# A helical minibinder on fungal nuclear transport factor 2

The starting design is a minibinder of 92 residues that rests its second and third helices against nuclear transport factor 2 from a fungus. All the structures described here are computed, and every rise or fall in binding is a model's judgment of the predicted interface, not a measurement.

Target sequence: MSDFQAIAVEFVKHYYNTFDTDRASLVGLYRDNSMLTFQGSQHLGAASIAEKLVSLPFQKVQHHYNPPDAQPTANGIIVLVTGQLAVDGDADRPLGFSQAFHLVQDPAGQWFVYNDIFNLVVV

Starting binder sequence: SRVLRRMARVVRRALPPENARRFMRLVRAVHQAVEGDLAAVGPGEAEKLDKKMKKAMKKLAKHRAKKYGMDVKKLYRLVDILFEMMKEAREQ

This is the structural model for those sequences.
């Protein structure tokens, strides 16, 4: 497995585990220059992004994602994830999703989400 | 890190064990975001970034307080204390 693919796989695993168990803590994976586009609405900075994610009307959520695809970029790693998520225990009607991450390192060498594009997908 | 261990001690003295563990996940996440942001900008922006993140951390802590039946005012005091500890650690 390539270095960028291994980084992407471990990041995605950590991201969705954190989202599904303690999504307020996702704030640590964003920076002030990060942007989230969630269903077409844009949120800039770790503070705004974390507030958006905690505001989502999901009491309980589980992501069931396919193996991610990744490519190196000039300054990081682009990652594409597709899958389904189950909300509030409704496993009979899971929602499809796609999510693109652009992972970069901050000056301290920590990987973070620079760009994040999330869409629910009707299947 | 040394400041994270000191902050963990403060949190464990103030909250029941399960709540302390949950709150420390947020503390570590906020600390990581603050350090990353400060590494990207100069010291002249530190106060603005700290104020922005402190306000956000209080909102995130309020969400946690509603979920787990915790005292919101106590969590706000902890946030204030923890941000002062992080600021002091940077000035060492």
């Amino acid at each position: 497995m390539s270095d960028f693919q291994a980084i992407a796989v471990e990041f995605v695993k950590h991201y969705y585990n954190t989202f599904d168990t303690d999504r307020a803590s996702l704030v640590g994976l964003y920076r002030d220059n990060s942007m989230l586009t969630f269903q077409g609405s844009q949120h800039l900075g770790a503070a705004s992004i974390a507030e958006k994610l905690v505001s989502l009307p999901f009491q309980k959520v589980q992501h069931h994602y396919n193996p991610p695809d990744a490519q190196p970029t000039a300054n990081g790693i682009i990652v594409l994830v597709t899958g389904q998520l189950a909300v509030d225990g409704d496993a009979d009607r899971p929602l499809g999703f796609s999510q693109a991450f652009h992972l970069v390192q901050d000056p301290a060498g920590q990987w973070f989400v620079y760009n994040d594009i999330f869409n629910l997908v009707v299947v | 890190s040394r400041v994270l261990r000191r902050m963990a001690r403060v949190v464990r003295r103030a909250l029941p064990p399960e709540n302390a563990r949950r709150f420390m996940r947020l503390v570590r996440a906020v600390h990581q975001a603050v350090e990353g942001d400060l590494a990207a900008v100069g010291p002249g922006e530190a106060e603005k970034l700290d104020k922005k993140m402190k306000k956000a951390m209080k909102k995130l802590a309020k969400h946690r307080a509603k979920k787990y039946g915790m005292d919101v005012k106590k969590l706000y005091r902890l946030v204030d204390i923890l941000f002062e500890m992080m600021k002091e650690a940077r000035e060492q």

On helix 3, binder L60 lies on a nonpolar patch formed by target A24, V27, A50 and V54, flanked by binder M53, A56 and H63. Along helix 2, binder L26 meets target A24, binder A29 meets target S25, and binder A39 and A40 reach target P107. Salt bridges ring this area, joining binder R25 and R64 to target D22, binder K52 to target D32, and binder K59 to target E51.

Each candidate is made from, and compared with, the template, meaning the best design so far.

## Helix 2 and the target's loops

The first candidate, Q32E, brings a large predicted loss. In the template, binder Q32 only grazes target G28, R31 and Q110, yet with glutamate there the model cannot place the binder with confidence. The two side chains are alike in size, which points to the new charge or the missing amide donor. A negative charge may be unwelcome on this acidic target surface, even with target R31 nearby.

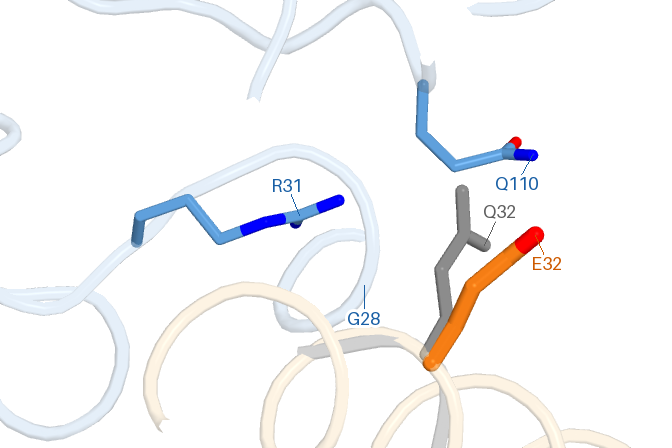
Binder Q32E, overlaid on the template's pose near target G28, R31 and Q110, with the old side chain gray, the new one orange and target residues blue. Each close-up shows one of several predicted models, with close polar atoms joined by dashes; the text goes by what most predictions agree on, which may be fewer bonds.

With G36W, computed binding drops sharply. Binder G36 makes glancing contact with target R31, D106 and P107, and the tryptophan version has no reliable docking. Glycine lets a helix come very close to its partner, so a bulky indole probably finds too little room.

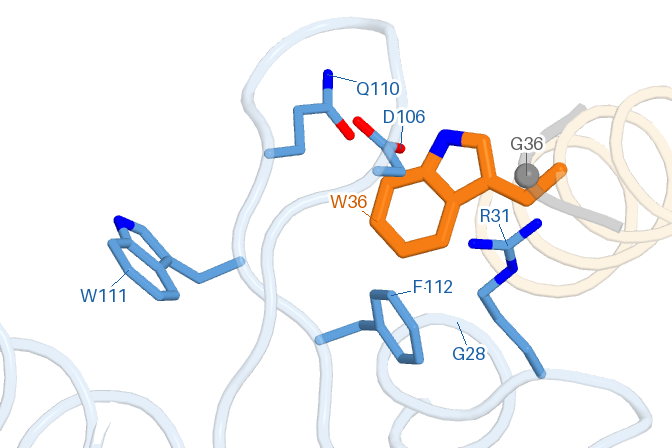
Binder G36W with target residues including R31, D106, Q110 and W111.

## The nonpolar patch and its surroundings

R22M+A33D+D37E+L60F is predicted to be severely damaging. In the template, binder R22 brushes target D22, and binder A33 brushes target V27, G28, Y30 and R31. Binder D37 lies against target R31 and D32, hydrogen bonding to the latter's backbone despite their like charges. No dependable complex emerges after the changes. Added acidity, a shifted hydrogen bond or a ring crowding the site of binder L60 could each contribute.

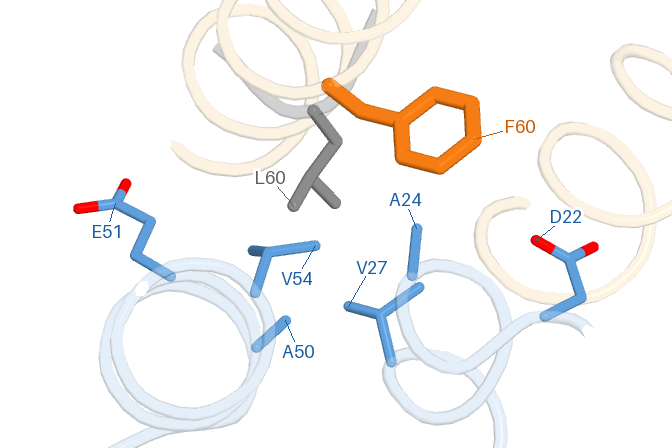
Binder L60F, overlaid on the template's pose beside target A24, V27, A50 and V54.

Predicted affinity is also far lower for A29S+V30A+A33D+L60I, whose placement is uncertain. It alters binder A29 over target S25, trims binder V30 where it skims target V27, and gives binder position 60 a side chain that branches closer to the backbone. It shares A33D with the previous candidate, which casts suspicion on that aspartate, but neither candidate isolates it.

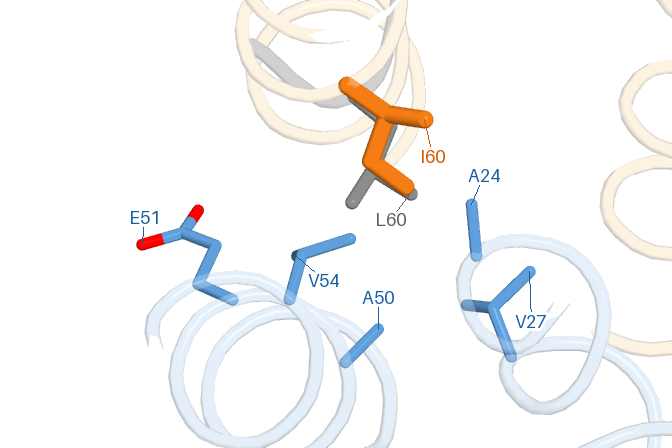
Binder L60I, laid onto the template's pose with target A24, V27, A50, E51 and V54.

A56K+K59Q+L60M+H63F gives a heavy predicted loss. These changes remake the face of helix 3, where binder A56 sits on target A47, binder K59 pairs with target E51, and binder H63 covers target V54 alongside binder L60. The model finds no convincing arrangement for the result. Crowding by the new lysine and removal of the salt bridge are plausible causes, though they cannot be separated from the other changes.

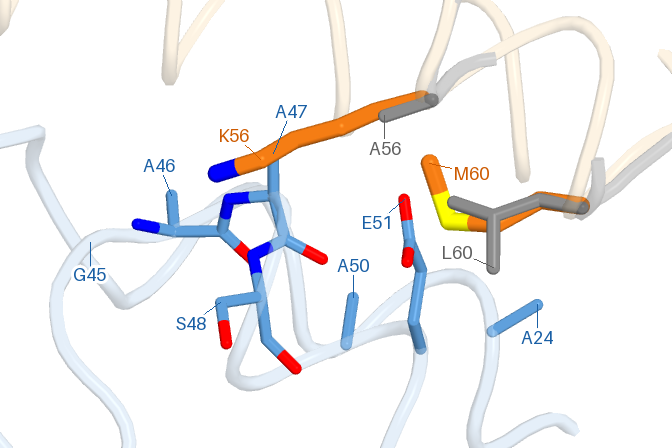
Binder L60M and A56K, overlaid on the template's pose near target A24, A46, A47, A50 and E51.

L60Y alone sends computed binding far down. Leucine's fit against target A24, V27, A50 and V54 gives way to an unresolved complex. The patch seems to suit a compact aliphatic side chain better than a long, rigid ring with a hydroxyl to satisfy. The template is still the starting design.

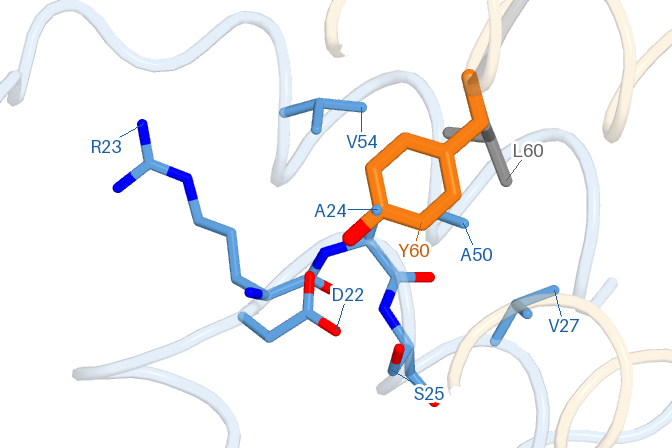
Binder L60Y, laid onto the template's pose among target D22, A24, V27, A50 and V54.

## The near end of helix 2 and the outer helices

R25K is predicted to be highly damaging. Binder R25 forms a salt bridge with target D22, and although lysine keeps the charge, the model no longer settles on a binding position. Lysine differs in reach and hydrogen bond geometry, but the contacts alone do not account for so large an effect.

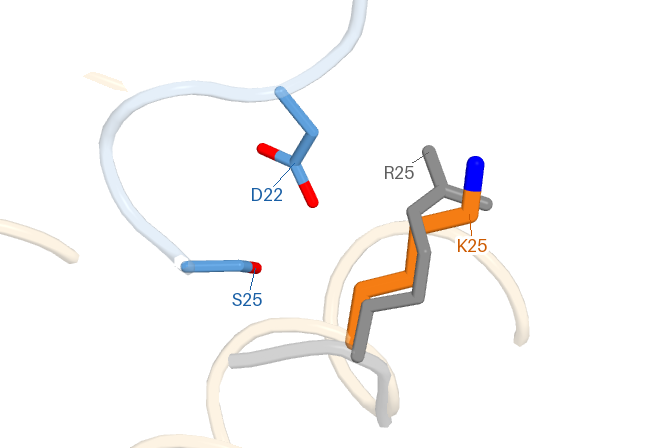
Binder R25K, overlaid on the template's pose next to target D22 and S25.

A14K yields a large predicted gain and becomes the template. Binder position 14, in helix 1, has no lasting contact with the target as either alanine or lysine, so direct contacts do not explain the result. An effect on the binder's fold or overall charge is possible.

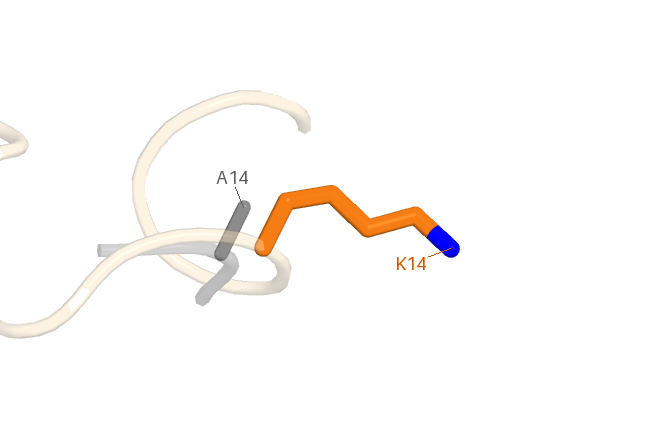
Binder A14K, with no target residue close enough to be drawn.

For A29K, predicted affinity is much lower. Binder A29 nestles against target S25, whereas the lysine version cannot be docked with any certainty. The helices probably approach too closely here for a long side chain. The earlier serine at this position came with other changes, so it does not show whether anything besides alanine fits.

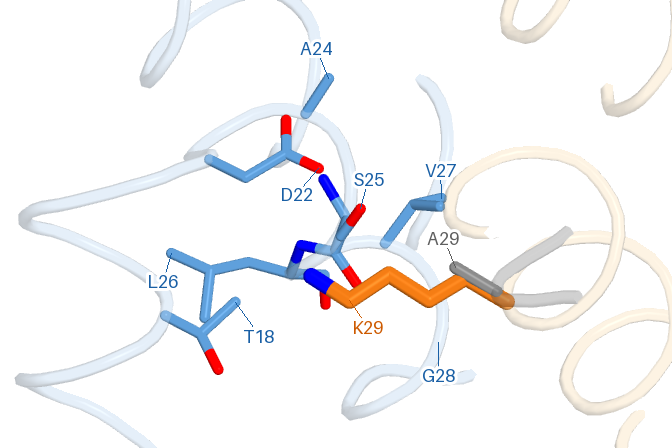
Binder A29K, laid onto the template's pose near target D22, A24, S25, V27 and G28.

I81L is predicted to be tolerated, with no clear gain, and is not kept. Neither residue at this binder position in helix 4 has a steady contact with the target. Exchanging similar hydrophobic side chains away from the interface presumably leaves the binding face intact.

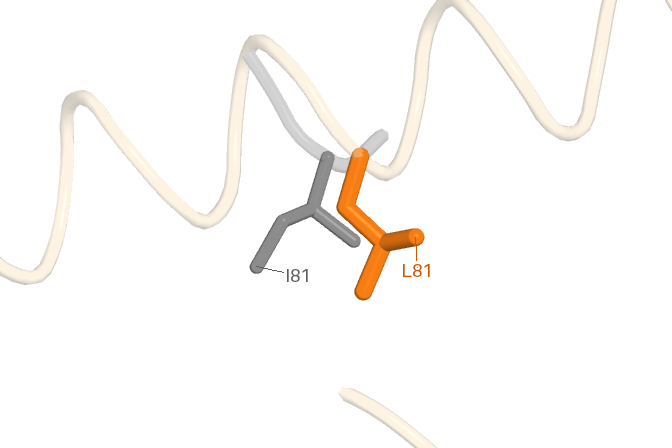
Binder I81L, with no target residue within drawing range.

## Along helix 3

R64L is predicted to be advantageous and joins A14K in the template. Binder R64 gives up its salt bridge with target D22, and the leucine only lightly touches target D22 and A24. Elsewhere, binder K52 gains packing against target A47. An exposed salt bridge often contributes little because it competes with water, and the new contact suggests that helix 3 may settle a little differently without it.

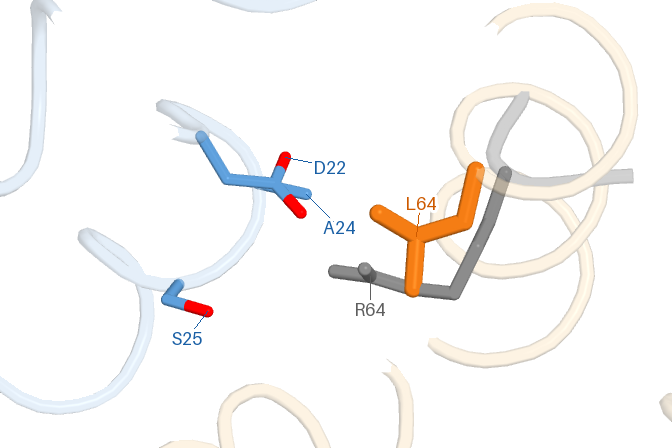
Binder R64L beside target D22, A24 and S25.

L60Q causes a steep predicted loss. With glutamine in place of the binder leucine that covers target A24, V27, A50 and V54, no trustworthy complex is found. An amide would shed water here with few hydrogen bond partners in return. Together with the tyrosine result, this suggests a need for both nonpolar character and a suitable shape.

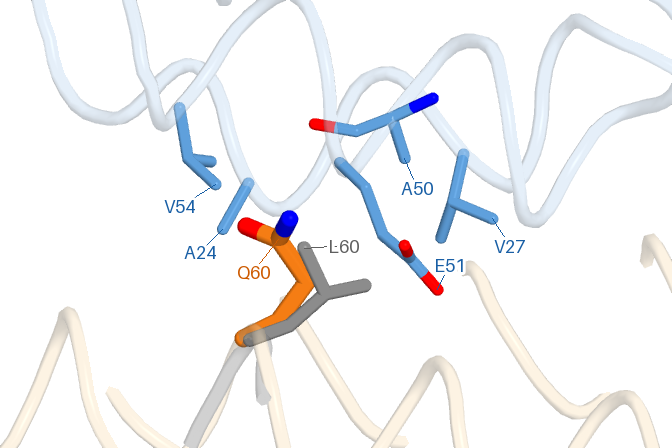
Binder L60Q, overlaid on the template's pose against target A24, V27, A50, E51 and V54.

Computed binding is about unchanged by M53Y. Binder M53 rests on target V27, while the tyrosine rests on target A46, and binder K52 loses its contact with target A47. One nonpolar contact appears to be traded for another, and the template keeps methionine.

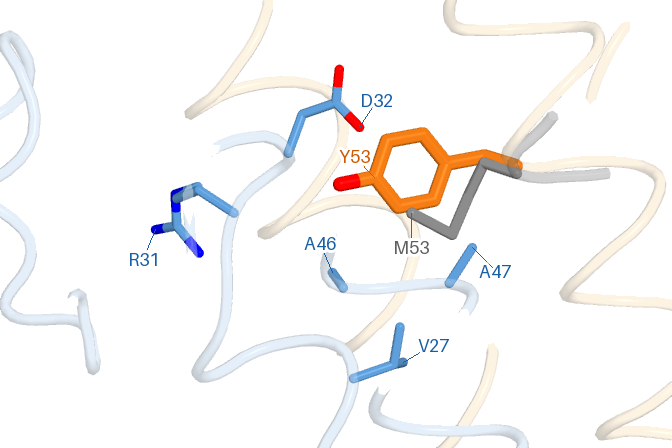
Binder M53Y among target V27, R31, D32, A46 and A47.

E45A makes no real difference to predicted affinity and is set aside. Binder position 45 stays clear of the target with either side chain. Since this change raises the binder's net charge as A14K does, added positive charge is evidently no general recipe.

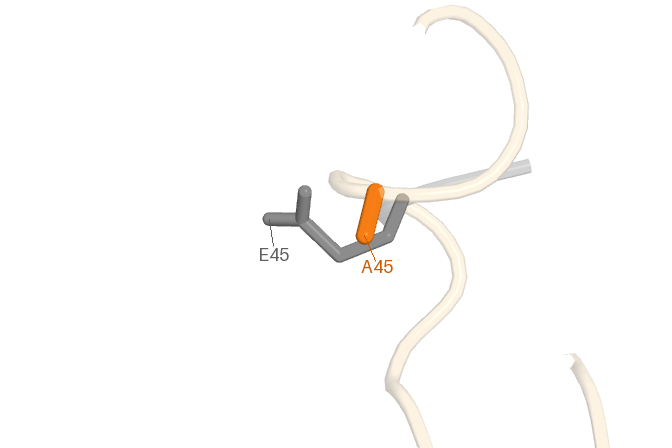
Binder E45A, with no target residue near enough to show.

## The helix 2 face and the acidic rim

L26F is predicted to be very damaging. Binder L26 leans on target A24, and the phenylalanine version has no well-defined place on the target. As that alanine also touches binder L60, a broader ring may disturb the fit of both helices.

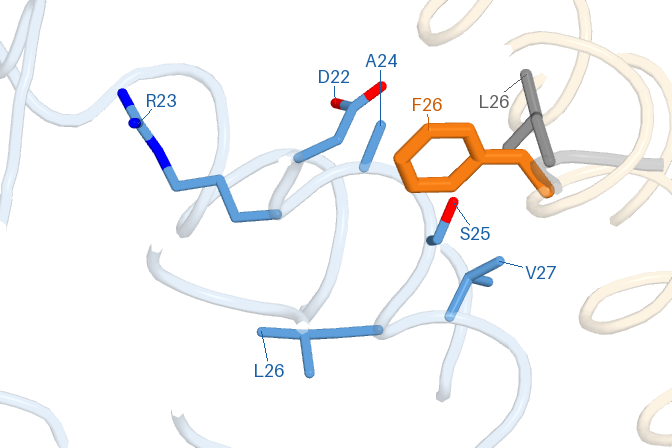
Binder L26F, laid onto the template's pose near target D22, A24, S25 and V27.

A40E+V41K+M53Y+E84R gives a predicted gain, and all its changes enter the template. Binder V41 has no steady target contact, but K41 packs against target D32 and forms a salt bridge with it. Binder E40 keeps the alanine's contact with target P107, binder Y53 again moves from target V27 to A46, and binder position 84 remains out of contact. Packing is lost between binder L49 and target D32, and between binder K52 and target A47. The new salt bridge is an attractive explanation, given that M53Y alone is neutral, but no candidate tests V41K by itself.

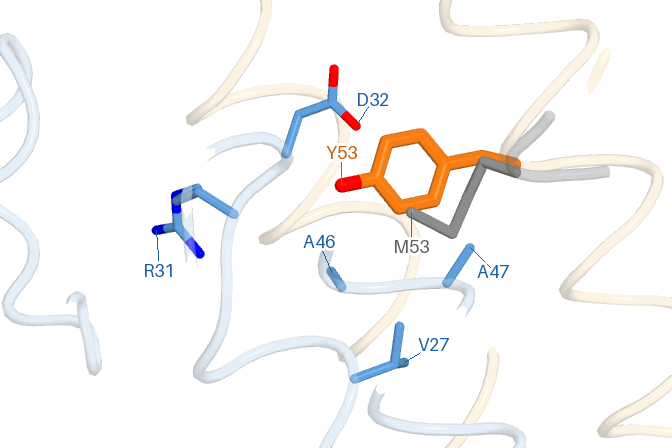
Binder M53Y within the combined candidate, shown with target V27, R31, D32, A46 and A47.

R25Q leaves computed binding roughly level and is not adopted. The salt bridge from binder R25 to target D22 is replaced by faint contact with target D22 and S25. That bridge is therefore dispensable in this template, even though lysine brings a large predicted loss in the starting design. The contacts do not resolve the contrast, which may reflect the different backgrounds.

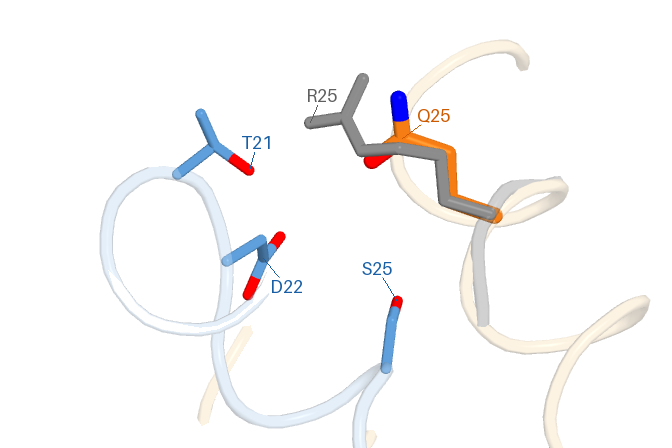
Binder R25Q near target T21, D22 and S25.

## The assembled interface

The best design overall carries A14K+A40E+V41K+M53Y+R64L+E84R. Its predicted binding is far better than that of the start, and its interface is modelled with confidence. In this complex, binder Q32 packs against target G28, and binder K67 hydrogen bonds to the backbone of target T21.

Final binder sequence: SRVLRRMARVVRRKLPPENARRFMRLVRAVHQAVEGDLAEKGPGEAEKLDKKYKKAMKKLAKHLAKKYGMDVKKLYRLVDILFRMMKEAREQ

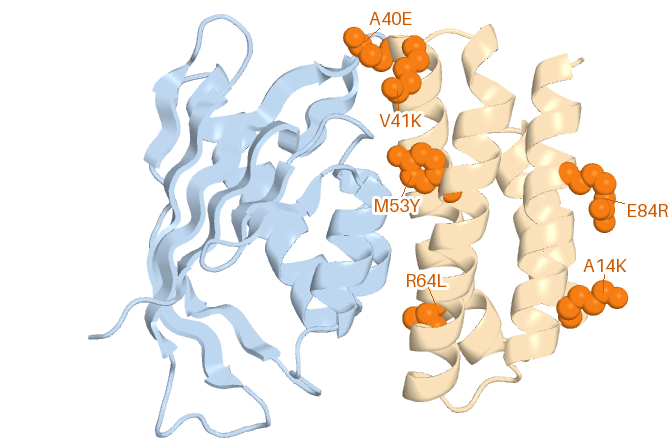
The whole final complex, with the target pale blue, the binder pale orange and side chains that differ from the start as orange spheres.

## What the target wants

The predictions favor a close fit of modestly sized nonpolar side chains at the center: leucine at binder position 60 over target A24, V27, A50 and V54, leucine at 26 against target A24, and alanine at 29 against target S25. They also favor keeping glycine at binder position 36 and neutral glutamine at 32. Binder position 53 accepts methionine or tyrosine.

Around the rim, the favored design sets binder K41 and K52 against target D32 and binder K59 against target E51, and keeps the backbone hydrogen bond from binder D37, though none of these is tested alone. Salt bridges to target D22 appear less important, since leucine is preferred at binder position 64 and glutamine can replace arginine at 25 in the final design. Away from the interface, lysine at binder position 14 is favored for reasons the contacts do not reveal.

On the binder, the predictions argue against aromatic rings at positions 26, 36 and 60, a polar side chain at 60, glutamate at 32, lysine at 29 and, at least in the starting design, lysine at 25.